# Nanobody variants against a DUF4890 domain-containing protein

Target, a DUF4890 domain-containing protein from Bacteroidota: MNKISLFVIAVMLLSVSANAQGGMQRRTVEERVAAAHQKIDSAFKPDAAKFEKIDAAFTTYYKASDKVREELMSGGGRPDREVMQAKMLPLTEARDKDLKAAFGEADFKKFKEEVEPALNPRRGGPGGPGGRP

Starting nanobody: QLQLVESGGGLVQPGGSLRLSCEASGFTFSLVWMAWYRQAPGKQRELVAFIFTSGSALYADSVKGRFTISRDNAKNTVYLQMNSLRPEDTAIYYCAKVLLKDGGLEVDYWGKGTPVTVSS

The two are predicted to dock like this:
């Protein structure tokens, strides 16, 4: 019985060639917020009240980001990179206002310089903060 | 031995409420993320809510404003308060110990599940 169940699970995993290619499924808002949460926890160890504000800011940001992407895709064709970046700028600014209020100025500066690039490696370039979970 | 034991499921009318509990043992509960998932008939198991070690929580859109996840580290217990229940909330609800791996949430251990039926 267990061998049959393990075989079926293994066959199902092997038959997920689309999943095995990685990146075929988009991460949810919750997963993206959890990833940001983990990096921020490694760098700052915020308390519960501060984390509630930080997690809310990222939740709002990722939801609004998805809505912008959905709207631009519904207009037909794929929007170019500059159009997407221009639409994202006010969302980043709104997020950063909330993060600055939650972190305070000094920790917000550290977030922008050391943590945010690890969330966006194409823009960041330098290595991440290196925190552990 | 790692154990997650759910309770509190049952039959409820639309608009009603239920509180699910999940008692954990066999690990340091206060150091891990905990979650509730659900699986409706014929559907894939889906995340409902999860709670960080800080007590901060995130919710699927379909339940936000109606469901509340909480934890009591002294009792090694995670709760799901479900209000304003709808027939589409009918599912088996699973408590889970979760971690982040390769950019996604991964369940390290599943409870056995507790059934919830919302009959119209």
């Amino acid at each position: 019985m267990n061998k049959i169940s393990l075989f079926v699970i293994a066959v199902m995993l092997l038959s997920v060639s689309a999943n095995a290619q990685g990146g075929m499924q988009r991460r949810t808002v919750e997963e993206r917020v959890a990833a940001a949460h983990q990096k921020i926890d490694s760098a700052f160890k915020p308390d519960a009240a501060k984390f509630e504000k930080i997690d809310a800011a990222f939740t709002t940001y990722y939801k609004a980001s998805d809505k912008v992407r959905e709207e631009l895709m519904s207009g037909g064709g794929r929007p170019d990179r500059e159009v997407m970046q221009a639409k994202m700028l006010p969302l980043t600014e709104a997020r950063d206002k909330d993060l600055k209020a939650a972190f305070g100025e000094a920790d917000f500066k550290k977030f922008k310089e050391e943590v945010e690039p690890a969330l966006n490696p194409r823009r960041g370039g330098p290595g991440g903060p290196g925190g552990r979970p | 031995q790692l154990q997650l034991v759910e309770s509190g499921g049952g039959l409820v009318q639309p608009g009603g409420s239920l509180r699910l509990s999940c008692e954990a043992s066999g690990f340091t509960f206060s150091l891990v993320w905990m979650a509730w998932y659900r699986q409706a008939p014929g559907k894939q198991r889906e995340l409902v809510a999860f709670i960080f070690t800080s007590g901060s929580a995130l919710y699927a859109d379909s339940v936000k404003g109606r469901f509340t996840i909480s934890r009591d580290n002294a009792k090694n217990t995670v709760y799901l308060q479900m209000n304003s229940l709808r027939p589409e909330d009918t599912a088996i609800y699973y408590c889970a110990k979760v971690l982040l791996k390769d950019g996604g949430l991964e369940v390290d251990y599943w409870g056995k599940g507790t059934p919830v039926t919302v009959s119209s």

The site was mostly helical. Binder W33, F52, L58 and L100 covered the target stretch from E30 to Q38, while S54 and S56 in CDR2 rested on target F51. CDR3 also reached target R27 and E31, and framework D61 formed a salt bridge with target K63. Residues are numbered sequentially along each chain, not by an antibody scheme.

All structures and changes in binding were computed, not measured. Each trial was compared with the parent, the best design up to that point.

## Trial 1: L58Q + Y59W

The L58Q + Y59W variant fell far below the parent in predicted binding. In CDR2, L58 had lain against target E30 and V33, while Y59 had no steady contact. The variant could not be placed reliably. Making position 58 polar was a plausible cause, but neither edit was tested alone.

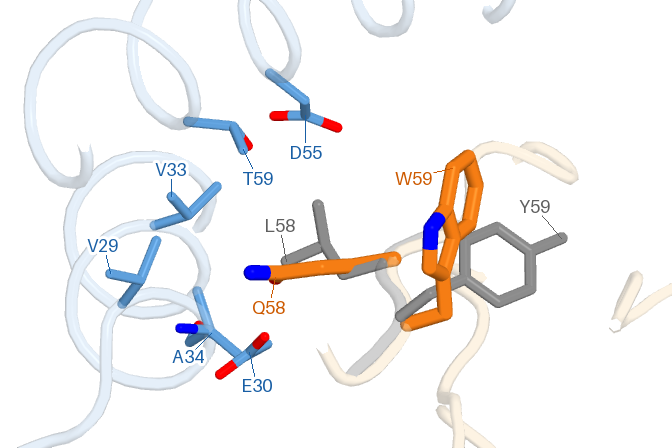
L58Q + Y59W overlaid on the parent's pose, with old side chains gray, new ones orange and target residues, including E30 and V33, blue. Here and below, any dashes link polar atoms that lie close in one sampled model; some don't hold up in repeat predictions, and the text doesn't count them.

## Trial 2: W33M

W33M was predicted to be a strongly affinity-reducing edit. The CDR1 tryptophan had covered target A34 and Q38, and methionine gave no dependable pose. A thin, flexible chain probably could not replace a broad ring against the helix.

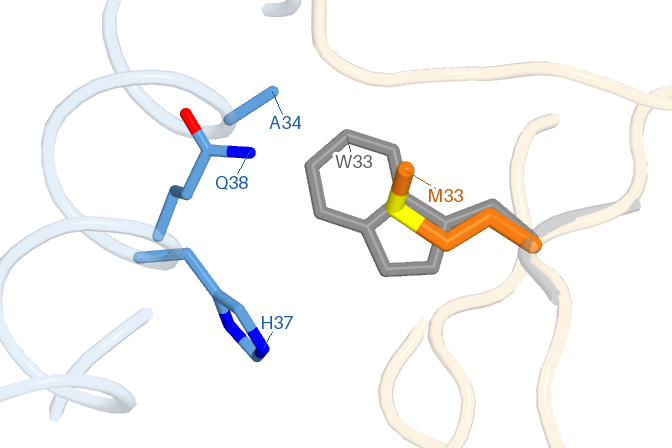
W33M overlaid on the parent's pose, beside target A34, H37 and Q38.

## Trial 3: S54D

Placed in the parent, S54D shifted computed binding very unfavorably. The CDR2 serine had touched target F51, and aspartate left the complex uncertain. A negative charge may be poorly tolerated beside that aromatic ring and the nearby target D47.

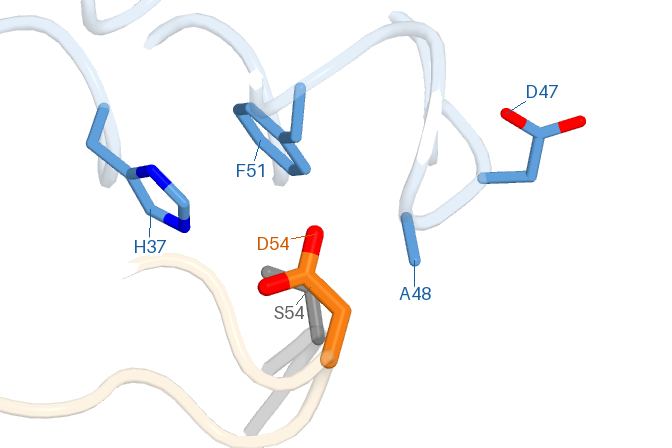
S54D overlaid on the parent's pose, near target D47, A48 and F51.

## Trial 4: S56W

Modeling suggested that S56W greatly loosened binding. Binder S56 had rested on target F51 and hydrogen-bonded to target D55. No convincing pose remained, perhaps because tryptophan removed the hydroxyl and crowded a close approach.

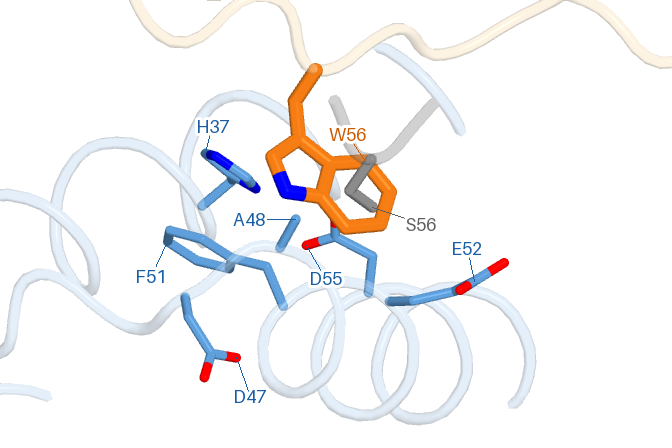
S56W with target F51, E52 and D55.

## Trial 5: L58H + L100R

L58H + L100R was expected to lower affinity sharply. Binder L58 had contacted target E30 and V33, and L100 in CDR3 had covered target A34 and A35. Both nonpolar side chains became polar at once, so the failure to dock reliably could not be assigned to either.

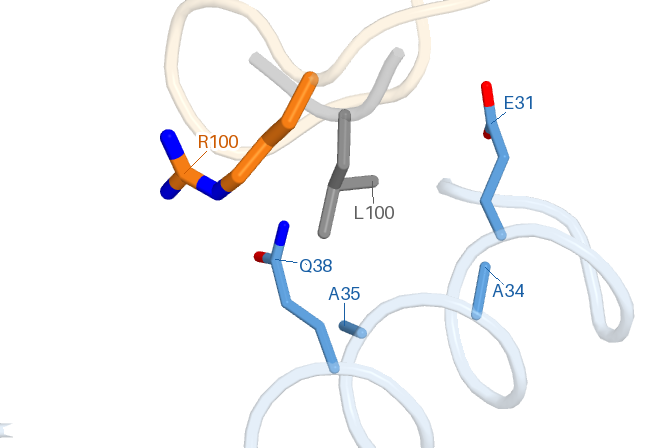
L100R overlaid on the parent's pose, near target A34 and A35.

## Trial 6: L58I + L100F

The short version for L58I + L100F: likely much worse binding. The binder residues that had covered target E30, V33, A34 and A35 stayed hydrophobic, yet no trustworthy complex emerged. Shape apparently mattered at one or both positions.

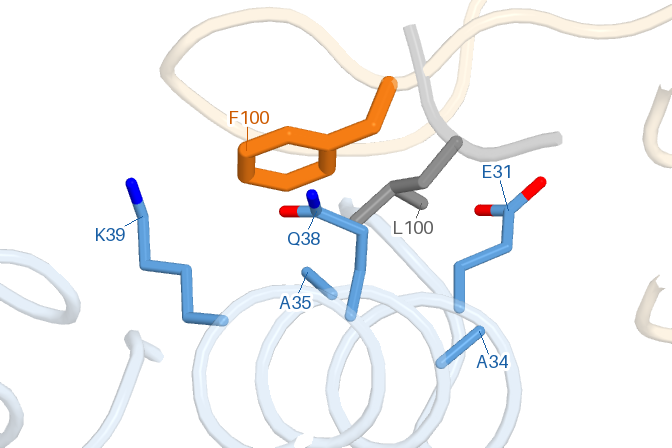
L100F with target A34, A35 and Q38.

## Trial 7: L105D

The L105D variant underperformed the parent by a wide margin in predicted binding. Binder L105 had leaned on target E31 and hydrogen-bonded to it through the backbone. Aspartate gave no settled pose, plausibly because it set one acid against another.

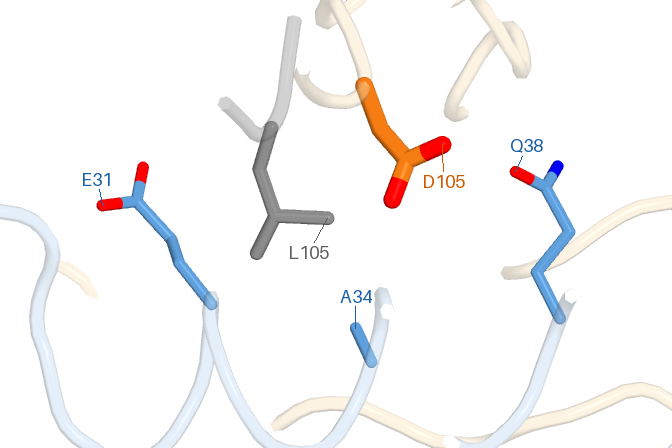
L105D overlaid on the parent's pose, near target E31 and A34.

## Trial 8: G104Y

G104Y was predicted to be a strongly affinity-enhancing edit. The CDR3 glycine had only grazed target E31. Tyrosine lay against target R27 and E31 and hydrogen-bonded to the backbone of target Q25, probably anchoring CDR3 to both loop and helix. This variant became the parent.

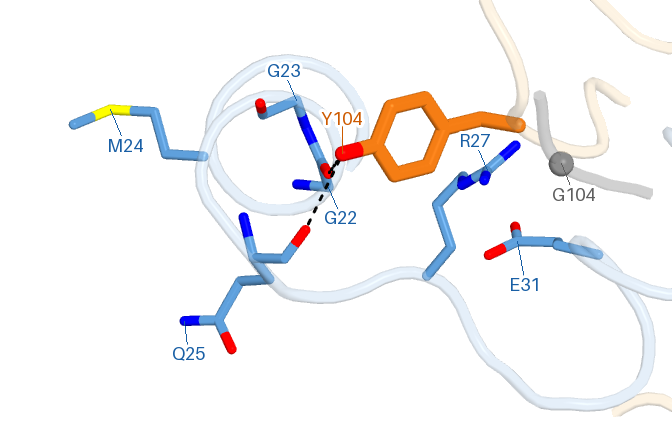
G104Y with target Q25, R27 and E31.

## Trial 9: L100S

In the new parent, L100S moved computed binding steeply downward. Leucine had covered target A34 and A35, and the serine variant could not be positioned with confidence. Serine was probably too short and polar to cover those alanine methyl groups.

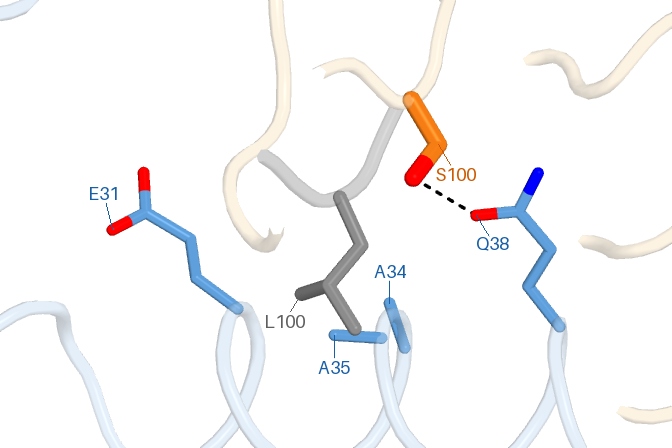
L100S with target A34, A35 and Q38.

## Trial 10: F52Q

Modeling suggested that F52Q loosened binding considerably. The CDR2 phenylalanine had sat against target A34 and H37, whereas glutamine yielded no reliable arrangement. This patch seemed to need the ring's flat, nonpolar face.

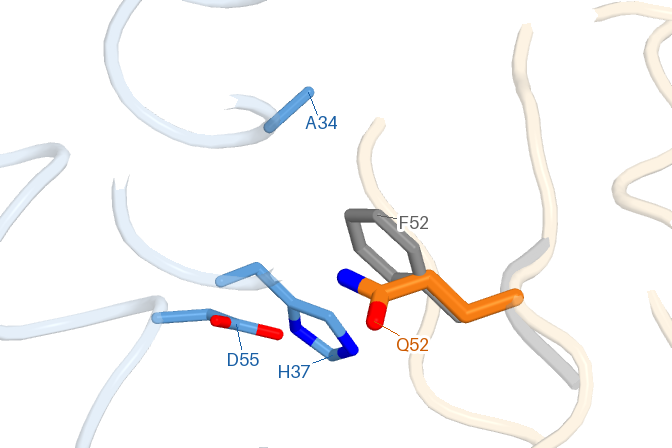
F52Q overlaid on the parent's pose, beside target A34, H37 and D55.

## Trial 11: S54V + L105I

S54V + L105I was expected to raise affinity. Binder V54 kept the contact with target F51 and added target A48. Binder I105 kept the packing and backbone hydrogen bond to target E31 and also reached target E30. Either branched side chain may have improved the fit, and both were carried forward.

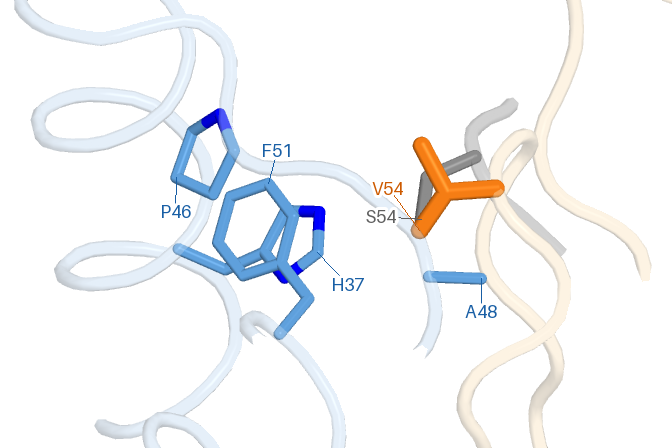
S54V with target P46, A48 and F51.

## Trial 12: V54L + Y104V

In brief, V54L + Y104V likely meant far worse binding. Binder L54 lost target F51 and only brushed P46 and A48. Binder V104 scarcely reached target R27 and E31 and lacked tyrosine's hydrogen bonds, which in this parent went to the backbone of target G22 and Q25. The nanobody also moved, taking its S56 off target F51. The two edits' effects could not be separated.

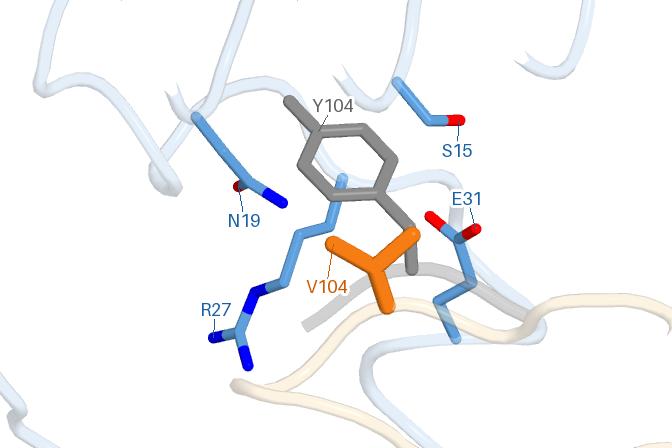
Y104V near target R27 and E31, with the parent overlaid on the new pose.

## Trial 13: L100F

The L100F variant trailed far behind the parent in predicted binding. Phenylalanine contacted target A35 and Q38 instead of A34 and A35. The pose changed, so that binder S56 lost target F51 and D55, and binder L58 lost target E30. The larger ring appeared to lever CDR2 out of place.

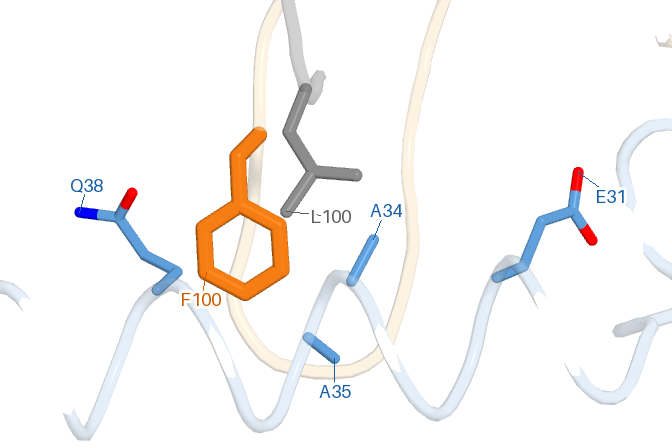
L100F beside target E31, A34, A35 and Q38.

## Trial 14: Y104F

Y104F was computed to be a severely affinity-reducing edit. It removed only the hydroxyl from the tyrosine that had hydrogen-bonded to the backbone of target G22 and Q25, yet the pose became unreliable. A ring alone against target R27 and E31 was apparently not enough.

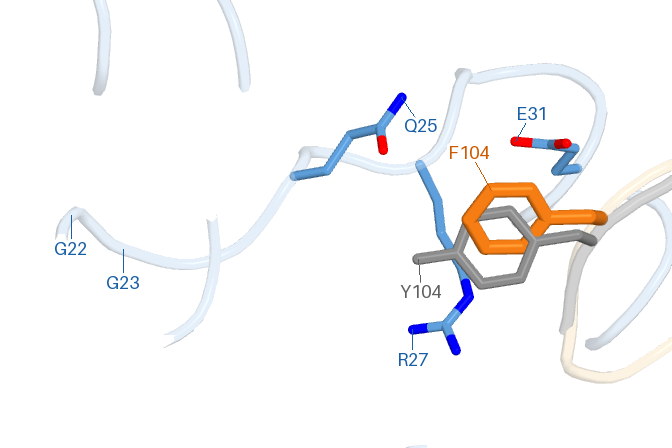
Y104F with target G22, Q25, R27 and E31.

## Trial 15: F52D + L58W

Introduced into the parent, F52D + L58W shifted predicted binding very unfavorably. An acid replaced the ring against target A34 and H37, and a bulky indole replaced the leucine against target E30 and V33. Either could explain why no credible complex was found.

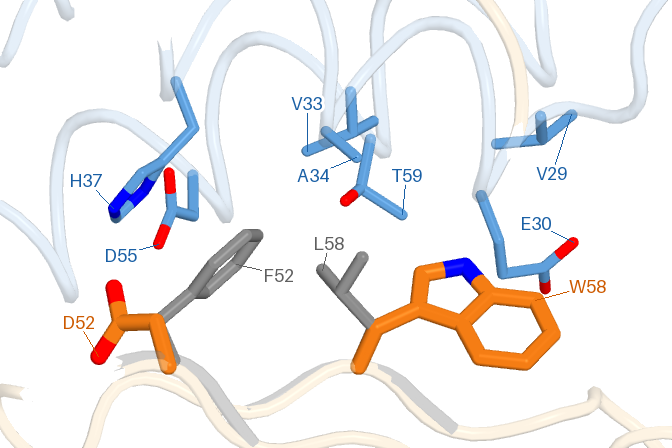
F52D + L58W overlaid on the parent's pose, near target E30, V33, A34 and H37.

## Trial 16: L58K + I105R

Modeling suggested that L58K + I105R made binding much looser. Binder L58 had touched target E30 and V33, and I105 target E30 and E31. Positive charges might seem to suit those glutamates, but the variant's placement was doubtful. Nonpolar packing may have mattered more at one or both positions.

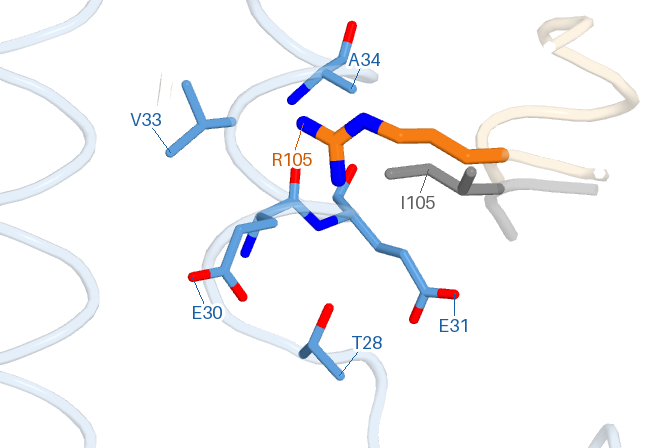
I105R overlaid on the parent's pose, near target E30 and E31.

## Trial 17: L58W + L100E

L58W + L100E was expected to lower affinity greatly. It added bulk where leucine had met target E30 and V33, and charge where leucine had covered target A34 and A35. With no dependable pose, the contacts could not show which mattered more.

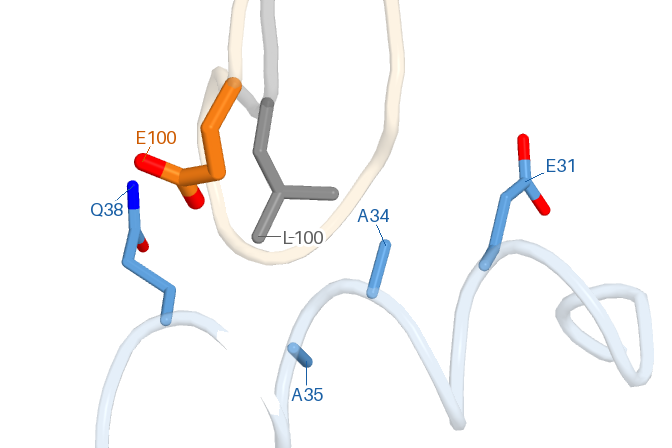
L100E overlaid on the parent's pose, near target E31, A34 and A35.

## Trial 18: L31K

The short version for L31K: likely better binding. Neither leucine nor lysine at this CDR1 position made a lasting contact with the target, so the contacts did not explain the gain. The edit was kept.

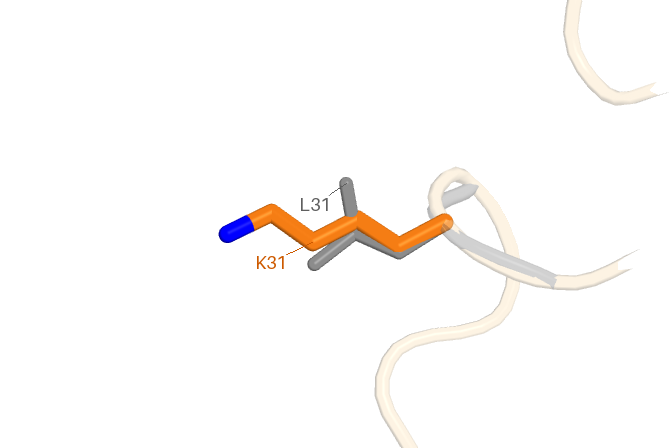
L31K with the parent overlaid on the new pose and no target residue close enough to draw.

## The resulting design

The best design carried L31K + S54V + G104Y + L105I. It had a confidently modeled interface and far better predicted binding than the start.

Final nanobody: QLQLVESGGGLVQPGGSLRLSCEASGFTFSKVWMAWYRQAPGKQRELVAFIFTVGSALYADSVKGRFTISRDNAKNTVYLQMNSLRPEDTAIYYCAKVLLKDGYIEVDYWGKGTPVTVSS

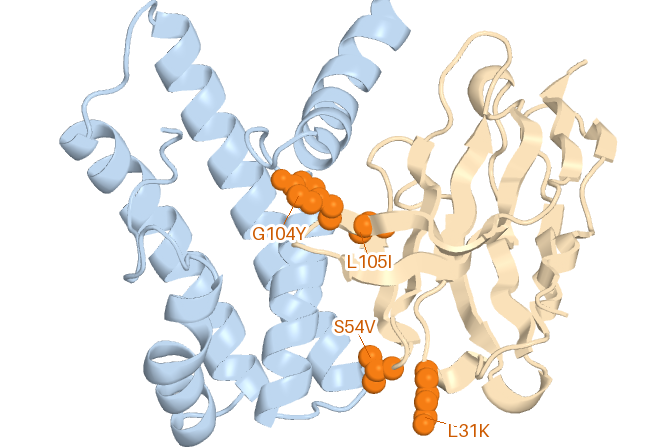
The whole final complex, with the target pale blue, the binder pale orange and side chains that differ from the start as orange spheres.

## What this target wants from a binder

The predictions favored closely fitted, mostly nonpolar contacts along target E30 to Q38: aromatic rings at binder 33 and 52, leucines at 58 and 100, and an aliphatic residue at 105. Near target F51 and D55, they favored a small hydrogen-bonding serine at binder 56 and valine at 54, though V54 was only introduced together with I105. Lysine was preferred to leucine at binder 31, for no evident structural reason.

At binder 104, they favored tyrosine against target R27 and E31. Its hydroxyl seemed important, although its hydrogen bonds to the target loop were not among the final model's contacts.

The predictions argued against acids at binder 54 or 105, a bulky residue at 56, losing the rings at 33 or 52, and either a small polar or an aromatic side chain at 100. Every replacement of binder L58 also fared poorly, but always alongside another edit.